Researcher: The site on this YdcH family protein from Thaumasiovibrio is largely helical, with leucines lying among acidic, basic and amide side chains. How does a nanobody cover the greasy parts while satisfying their polar neighbours?

The target is: MLGEKHDLVTDFPHFSERIAEMRQQNADFKEMSQQYDDLDKQIRVLELNDSPISDMAFNRLKKHRAHLKDRLYHMLTH

The starting nanobody is: QVQLVESGGGLVQPGRSLRLSCAASGYTGRINDMAWYRQAPGKQRELVASIFLSGLTEYADSVKGRFTISRDNGKNTVYLQMNSLKPEDTAVYYCNVNAELYWGQGTQVTVSS

Predicted complex (target, then binder):
Amino acid sequence: MLGEKHDLVTDFPHFSERIAEMRQQNADFKEMSQQYDDLDKQIRVLELNDSPISDMAFNRLKKHRAHLKDRLYHMLTH
Amino acid sequence: QVQLVESGGGLVQPGRSLRLSCAASGYTGRINDMAWYRQAPGKQRELVASIFLSGLTEYADSVKGRFTISRDNGKNTVYLQMNSLKPEDTAVYYCNVNAELYWGQGTQVTVSS
Repeated sequence: MLGEKHDLVTDFPHFSERIAEMRQQNADFKEMSQQYDDLDKQIRVLELNDSPISDMAFNRLKKHRAHLKDRLYHMLTH
Repeated sequence: QVQLVESGGGLVQPGRSLRLSCAASGYTGRINDMAWYRQAPGKQRELVASIFLSGLTEYADSVKGRFTISRDNGKNTVYLQMNSLKPEDTAVYYCNVNAELYWGQGTQVTVSS
């Protein structure tokens, strides 16, 4: 079973309508939100499978997920 | 089957440049991260540089300012431009995609006078 989902809507539940608007109105936001969701799934799959990758590589993925989340949050609030 | 084809390695003198390429084929999903690792004889494999689909990059301290990673998302190809090469850069360089999941066969880079 996959771990806790961190997709954009789950992480920002009060922004669900704004996220939907931005995905329709802003191509860069739409693409970045898809990259975020895909990366989150990659991380969750690796966690479930007792990932064969190093801790360093796994932390690199988590760092990039956090980076994308911060950029998306900035776009949602400004 | 996912296949990674590396090219561009060789023997060069210190201070010279090389450009490595690696093309990924047979993968139908998004390739979120692509990276170059290297392994010198008797040493552990180490990350040299990584690049995400977003364009975010990361470099080992030993190569910052000398090496540049880039990718062509339309071709699923990652590049490593290696400038100002030093003897300590001598290693087998490995292409990697999806966080250590898929590896190329490696290409030898030798920096020696």

Modeller: All structures and outcomes here are predictions, and experiments might show otherwise. Numbering runs sequentially along each chain, without an antibody scheme. Mutations are always in the binder, and each mutant is built on and compared with the working design, the best so far.

Researcher: What do S50R and L56I do in CDR2?

Modeller: They give a predicted loss. Originally, binder Ser50 grazes target Arg60, and Leu56 rests on target His64 and His67. The mutant has no reliable pose, so repulsion between the arginines is only a possibility.

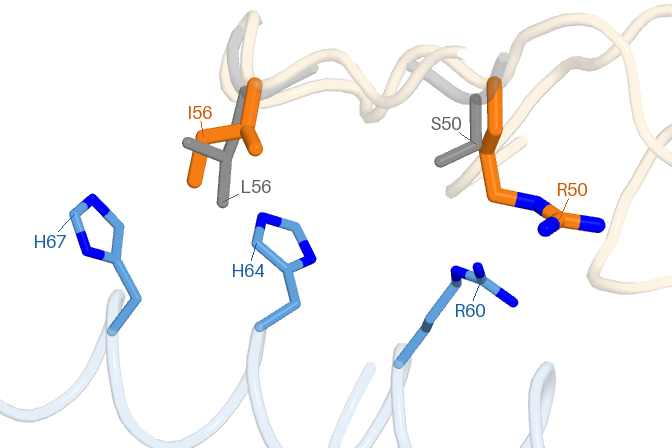
L56I and S50R, with old side chains gray, new ones orange, and target Arg60, His64 and His67 blue. Dashes in these pictures mark polar contacts in a single prediction; some don't hold up in repeat predictions, and the text doesn't count them.

Researcher: And F52L with L56Y?

Modeller: That pair underperforms in silico. Binder Phe52 lies against target Arg60, Leu61 and His64, beside the patch under Leu56. The replacements cannot be placed confidently, and neither can be blamed alone.

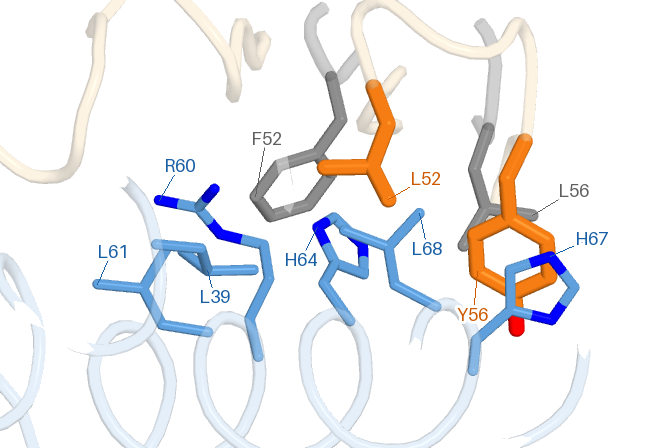
F52L and L56Y near target Arg60, Leu61, His64 and His67.

Researcher: What about A99L and E100G in CDR3?

Modeller: They are expected to reduce affinity sharply. Binder Ala99 touches target Leu61, while Glu100 sits against target Ile53 and Ala57 and hydrogen-bonds to target Ser54. The new pose is uncertain, but glycine has no side chain to hold that loop.

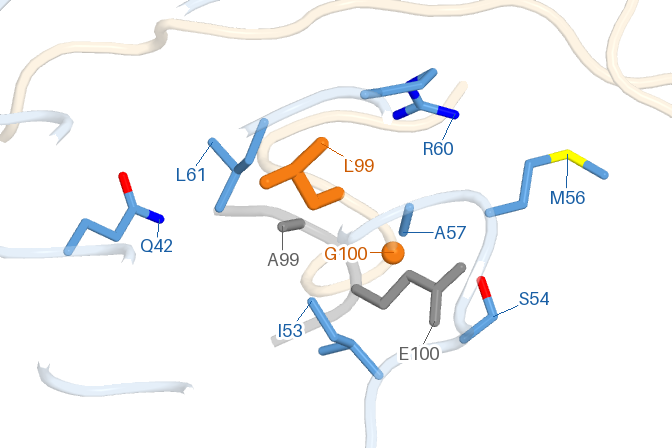
A99L and E100G near target Ile53, Ser54, Ala57 and Leu61.

Researcher: How do E58K and E100N fare?

Modeller: The predicted loss is large. Lysine reverses the charge that pairs binder Glu58 with target Lys63, and asparagine shortens and neutralizes the side chain reaching target Ser54. Either could matter, though the new contacts are unresolved.

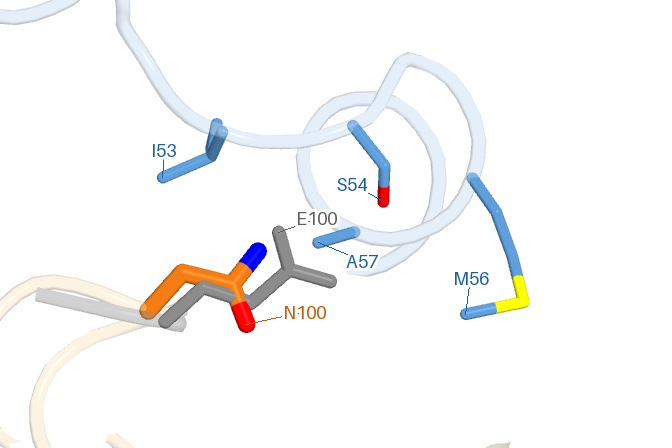
E100N, laid onto the earlier design's pose, near target Ile53, Ser54 and Ala57.

Researcher: Suppose D33L accompanies F52L.

Modeller: The mutant underperforms badly in silico, with no dependable pose. Binder Asp33 only brushes target Gln42, Arg60 and Leu61, but removing its charge near an arginine may compound the loss of the Phe52 ring.

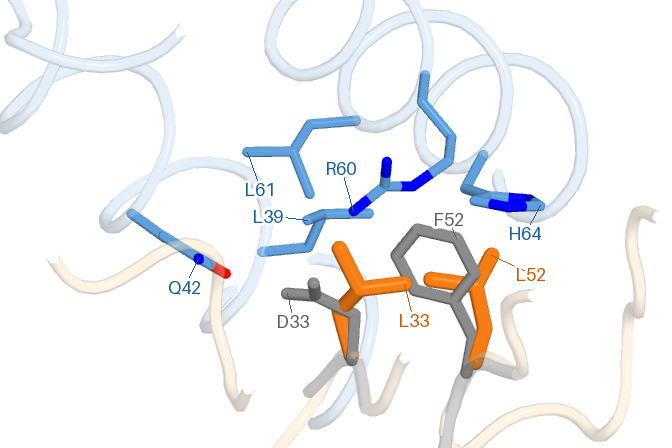
F52L and D33L, laid onto the earlier design's pose, near target Gln42, Arg60, Leu61 and His64.

Researcher: And F52I alone?

Modeller: It is expected to reduce affinity. Its placement is uncertain, but branched isoleucine probably cannot match a flat ring across target Arg60, Leu61 and His64.

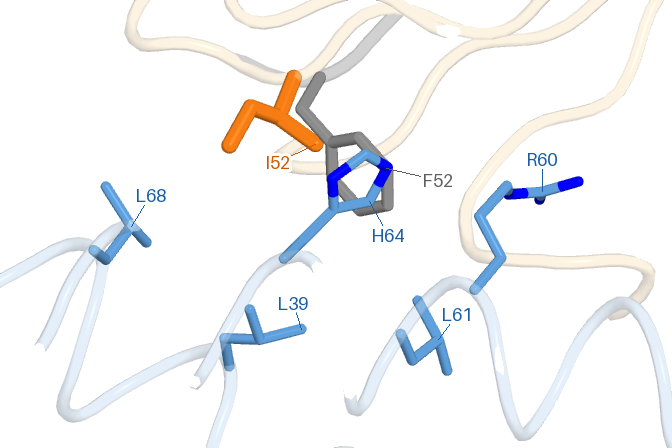
F52I near target Arg60, Leu61 and His64.

Researcher: What comes of R30N with S50E?

Modeller: The prediction is essentially unchanged. Binder position 30 gives up salt bridges to target Glu31 and Asp38, and binder Ser54 loses its backbone hydrogen bond to target Gln35. Glu50 gains a salt bridge to target Arg60, perhaps compensating. The starting sequence remains the working design.

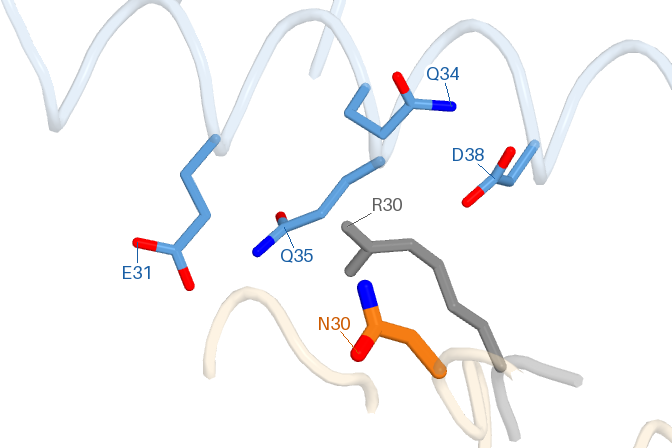
R30N near target Glu31, Gln35 and Asp38.

Researcher: What about N96S and N98L?

Modeller: They bring a predicted gain, and both enter the working design. The contacts do not explain it: binder position 96 has no persistent target contact either way, position 98 still only skims target Gln42, and binder Asn32 loses its hydrogen bond to that glutamine.

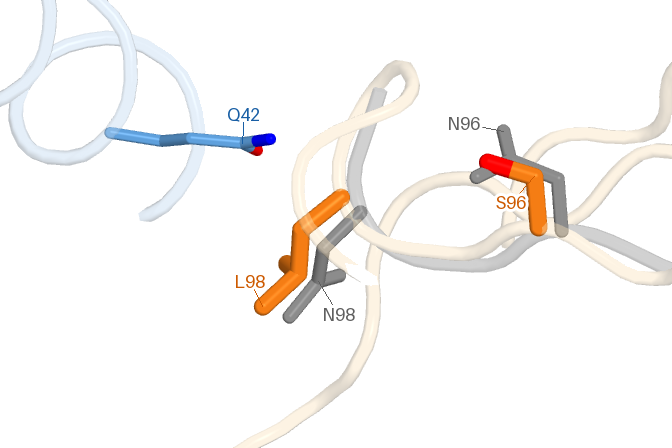
N98L and N96S with target Gln42.

Researcher: How does F52M compare?

Modeller: It underperforms in silico. Methionine meets target Arg60, Leu61 and His64 as phenylalanine does, and binder Asn32 regains its hydrogen bond. The contacts leave this unexplained, though a rigid ring may fit better than a flexible chain.

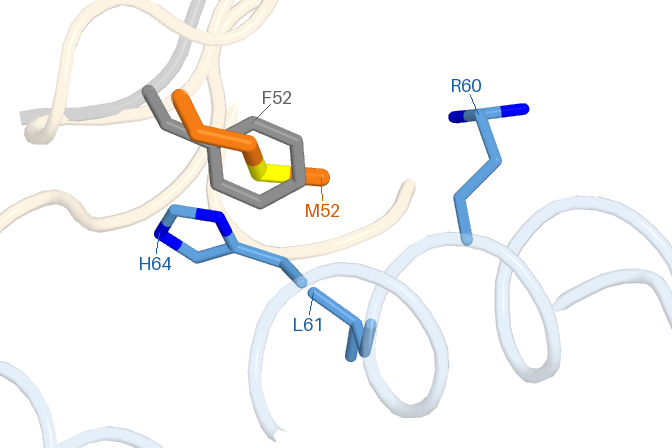
F52M near target Arg60, Leu61 and His64.

Researcher: And F52M together with S54D?

Modeller: Affinity is expected to fall. Binder Asp54 keeps a hydrogen bond to target His64, lies against it and Leu68, and pairs with target Arg71, but loses the backbone bond to target Gln35. Binder Met52 misses target Leu61, and Glu100 leaves target Ile53. The new salt bridge apparently cannot compensate.

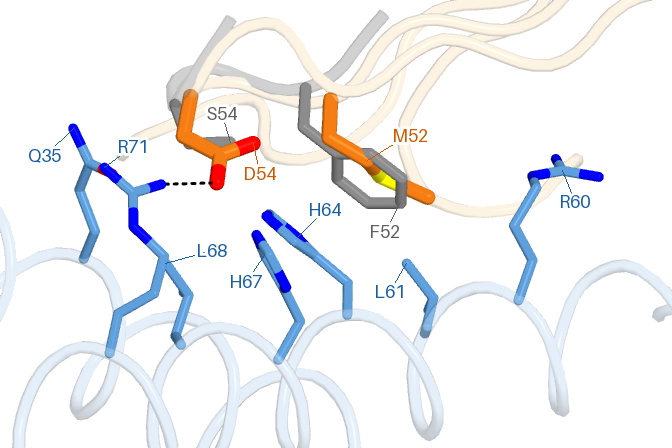
S54D and F52M near target Gln35, Leu61, His64, Leu68 and Arg71.

Researcher: What does L53I do?

Modeller: It comes out about level in silico and is not kept. Either isomer rests on target Gln35, suggesting some tolerance of shape. Binder Asn32 recovers its bond to target Gln42 without evident benefit.

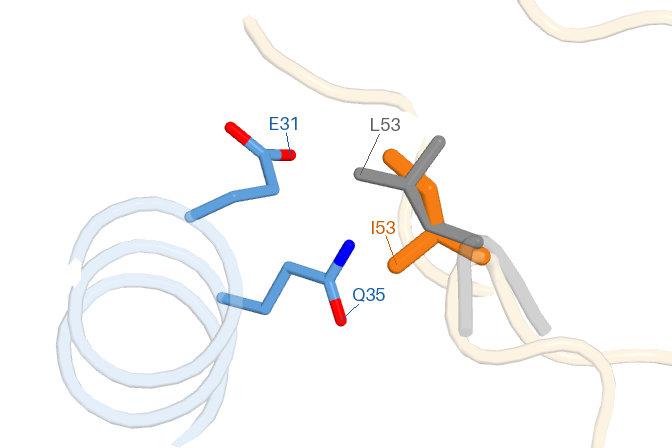
L53I near target Glu31 and Gln35.

Researcher: And N32L with L56Y?

Modeller: This mutant outperforms the working design in silico and replaces it. Where binder Asn32 grazes target Leu39 and Gln42, Leu32 settles against target Asp38 and Leu39, plausibly burying more nonpolar surface. Binder Tyr56 keeps target His64 but loses His67. This pair alone cannot apportion the credit.

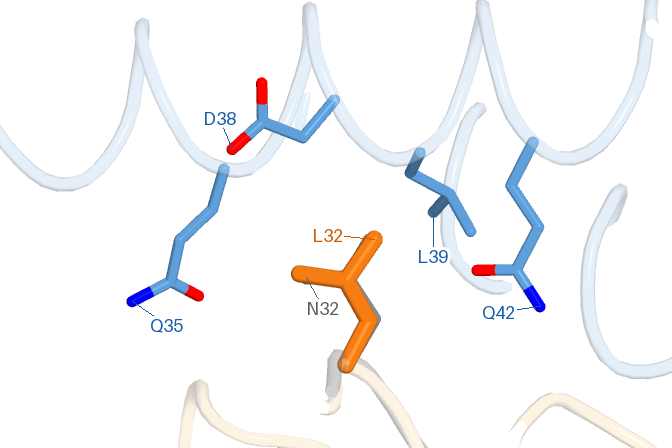
N32L near target Asp38, Leu39 and Gln42.

Researcher: How does L98V fare?

Modeller: It is expected to enhance affinity and is carried forward. Valine nestles against target Gln42, which leucine only skims, and binder Leu32 now contacts it too. Although binder Leu101 leaves target Leu46 and Ile53, the smaller side chain may let CDR1 and CDR3 close around the glutamine.

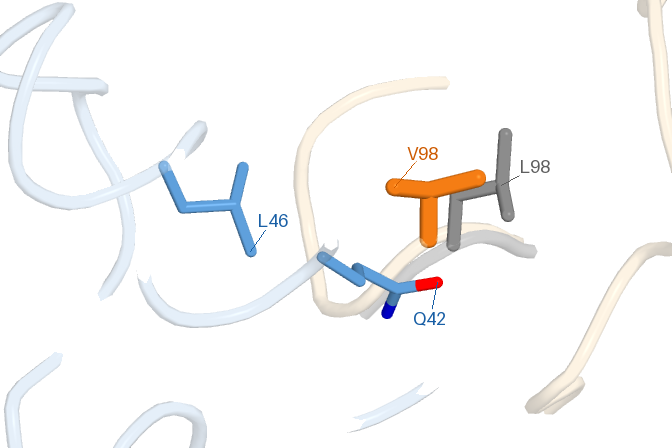
L98V near target Gln42 and Leu46.

Researcher: What about S54P and V98Q?

Modeller: A large predicted loss follows. Binder Gln98 adds a hydrogen bond to target Gln42, but binder Leu32 and Asp33 lose their contacts there. Proline, lacking a backbone NH, forfeits the hydrogen bonds to target Gln35 and His64, and binder Phe52 shifts from target Arg60 toward Leu39 and Leu68. Either mutation could drive this rearrangement.

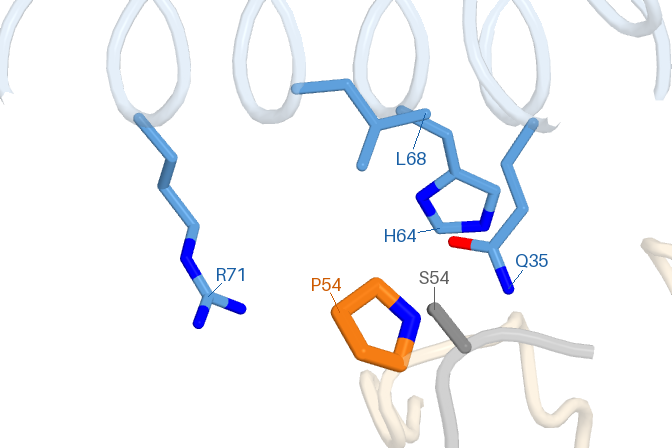
S54P near target Gln35, His64, Leu68 and Arg71.

Researcher: And L32A with E58Q?

Modeller: Together they underperform in silico. Binder Ala32 gains a backbone hydrogen bond to target Gln42 but no longer reaches target Asp38. Gln58 trades the salt bridge with target Lys63 for contact with Arg60, and binder Asp33 loses its bridge to that arginine. These losses may outweigh the contacts added elsewhere.

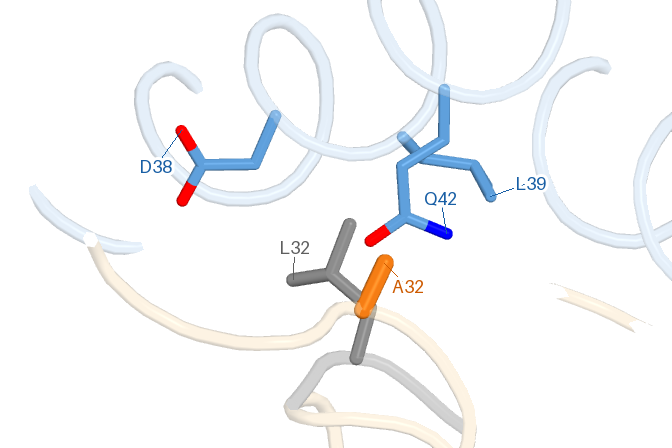
L32A near target Asp38, Leu39 and Gln42.

Researcher: What does F52L do by itself?

Modeller: It is expected to reduce affinity greatly. Leucine keeps target His64 but loses Arg60 and Leu61, and hydrogen bonds from binder Asp33 to target Gln42 and from binder Ser54 to target His64 disappear. The ring may help seat its neighbours.

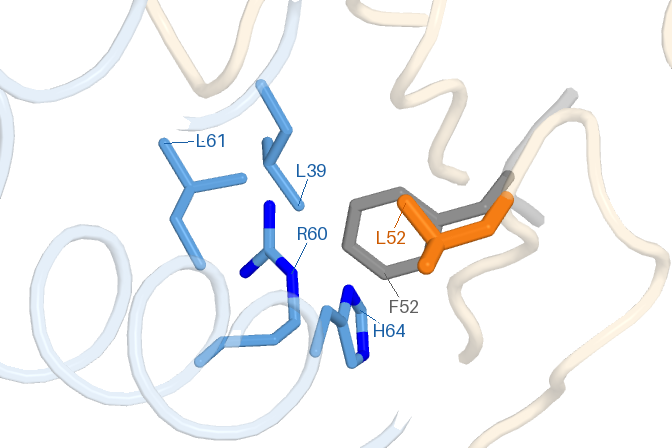
F52L near target Arg60, Leu61 and His64.

Researcher: How about R30Y and D33H?

Modeller: The mutant underperforms by a wide margin in silico. Binder Tyr30 merely brushes target Asp38, without arginine's salt bridges. His33 retains target Leu61 but loses the hydrogen bond to target Gln42 and the bridge to Arg60. Binder Glu58 picks up that arginine, apparently too little to offset the combined change.

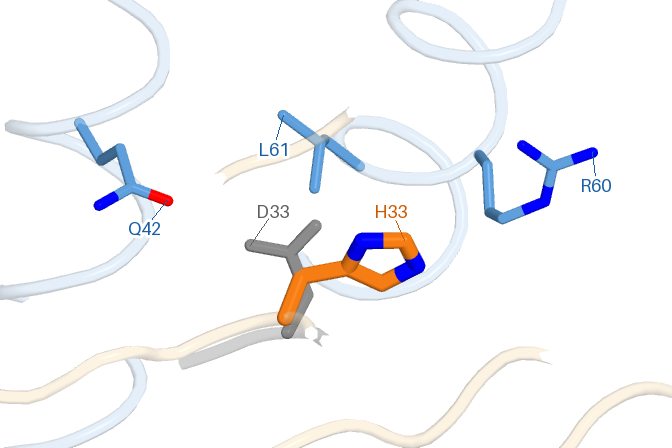
D33H near target Gln42, Arg60 and Leu61.

Researcher: And L32N?

Modeller: The reversion is a predicted loss. Asparagine keeps target Leu39 but gives up packing against Asp38 and Gln42. This isolates a contribution from binder Leu32, while the value of Tyr56 remains unsettled.

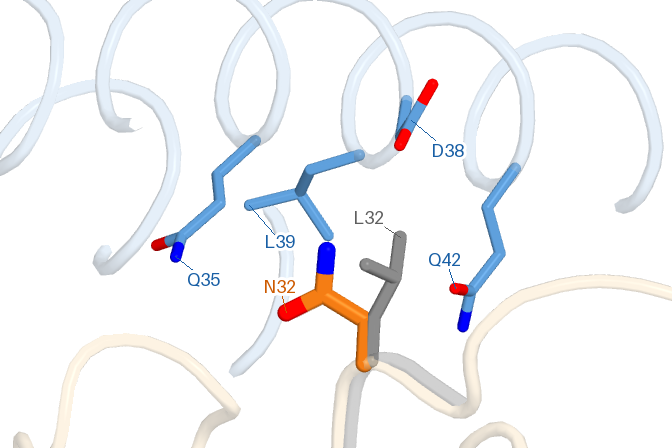
L32N near target Asp38, Leu39 and Gln42.

Researcher: Which design is best overall?

Modeller: The one carrying N32L, L56Y, N96S and N98V. It far outperforms the start in silico, and its interface is confidently predicted.

Its sequence is: QVQLVESGGGLVQPGRSLRLSCAASGYTGRILDMAWYRQAPGKQRELVASIFLSGYTEYADSVKGRFTISRDNGKNTVYLQMNSLKPEDTAVYYCSVVAELYWGQGTQVTVSS

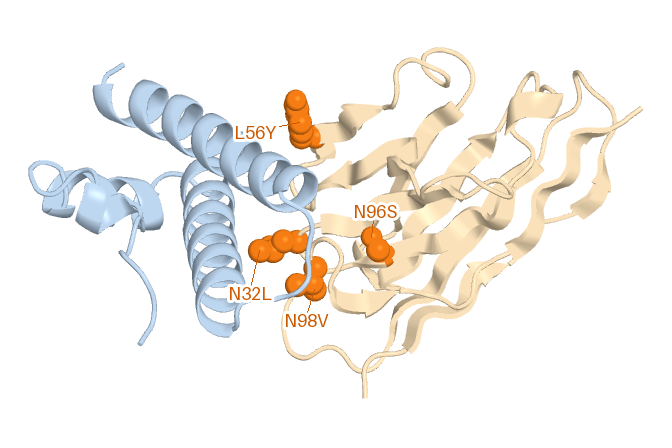
The final complex, with the target pale blue, the binder pale orange and side chains that differ from the start as orange spheres.

Researcher: What does this target want from a binder?

Modeller: The predictions favor an aromatic centre, with binder Phe52 spanning target Arg60, Leu61 and His64. Beside it they favor fitted nonpolar side chains: Leu32 over target Asp38, Leu39 and Gln42, and compact Val98 against the same glutamine.

Around these, the favored design matches charges: binder Arg30 with target Glu31 and Asp38, binder Asp33 with target Arg60, and binder Glu58 with target Lys63. Binder Ser54 hydrogen-bonds to target Gln35 and His64, while binder Glu100 holds the target loop at Ile53 and Ser54. Support for these polar positions is less direct, since it comes from paired mutations, and Arg30 can give way to asparagine when S50E accompanies it.

The predictions argue against leucine, isoleucine or methionine at binder position 52 and asparagine at 32. More tentatively, they discourage proline at 54, arginine at 50, and removing the acids at 33, 58 and 100. They favor preserving close packing over adding a hydrogen bond or salt bridge at its expense.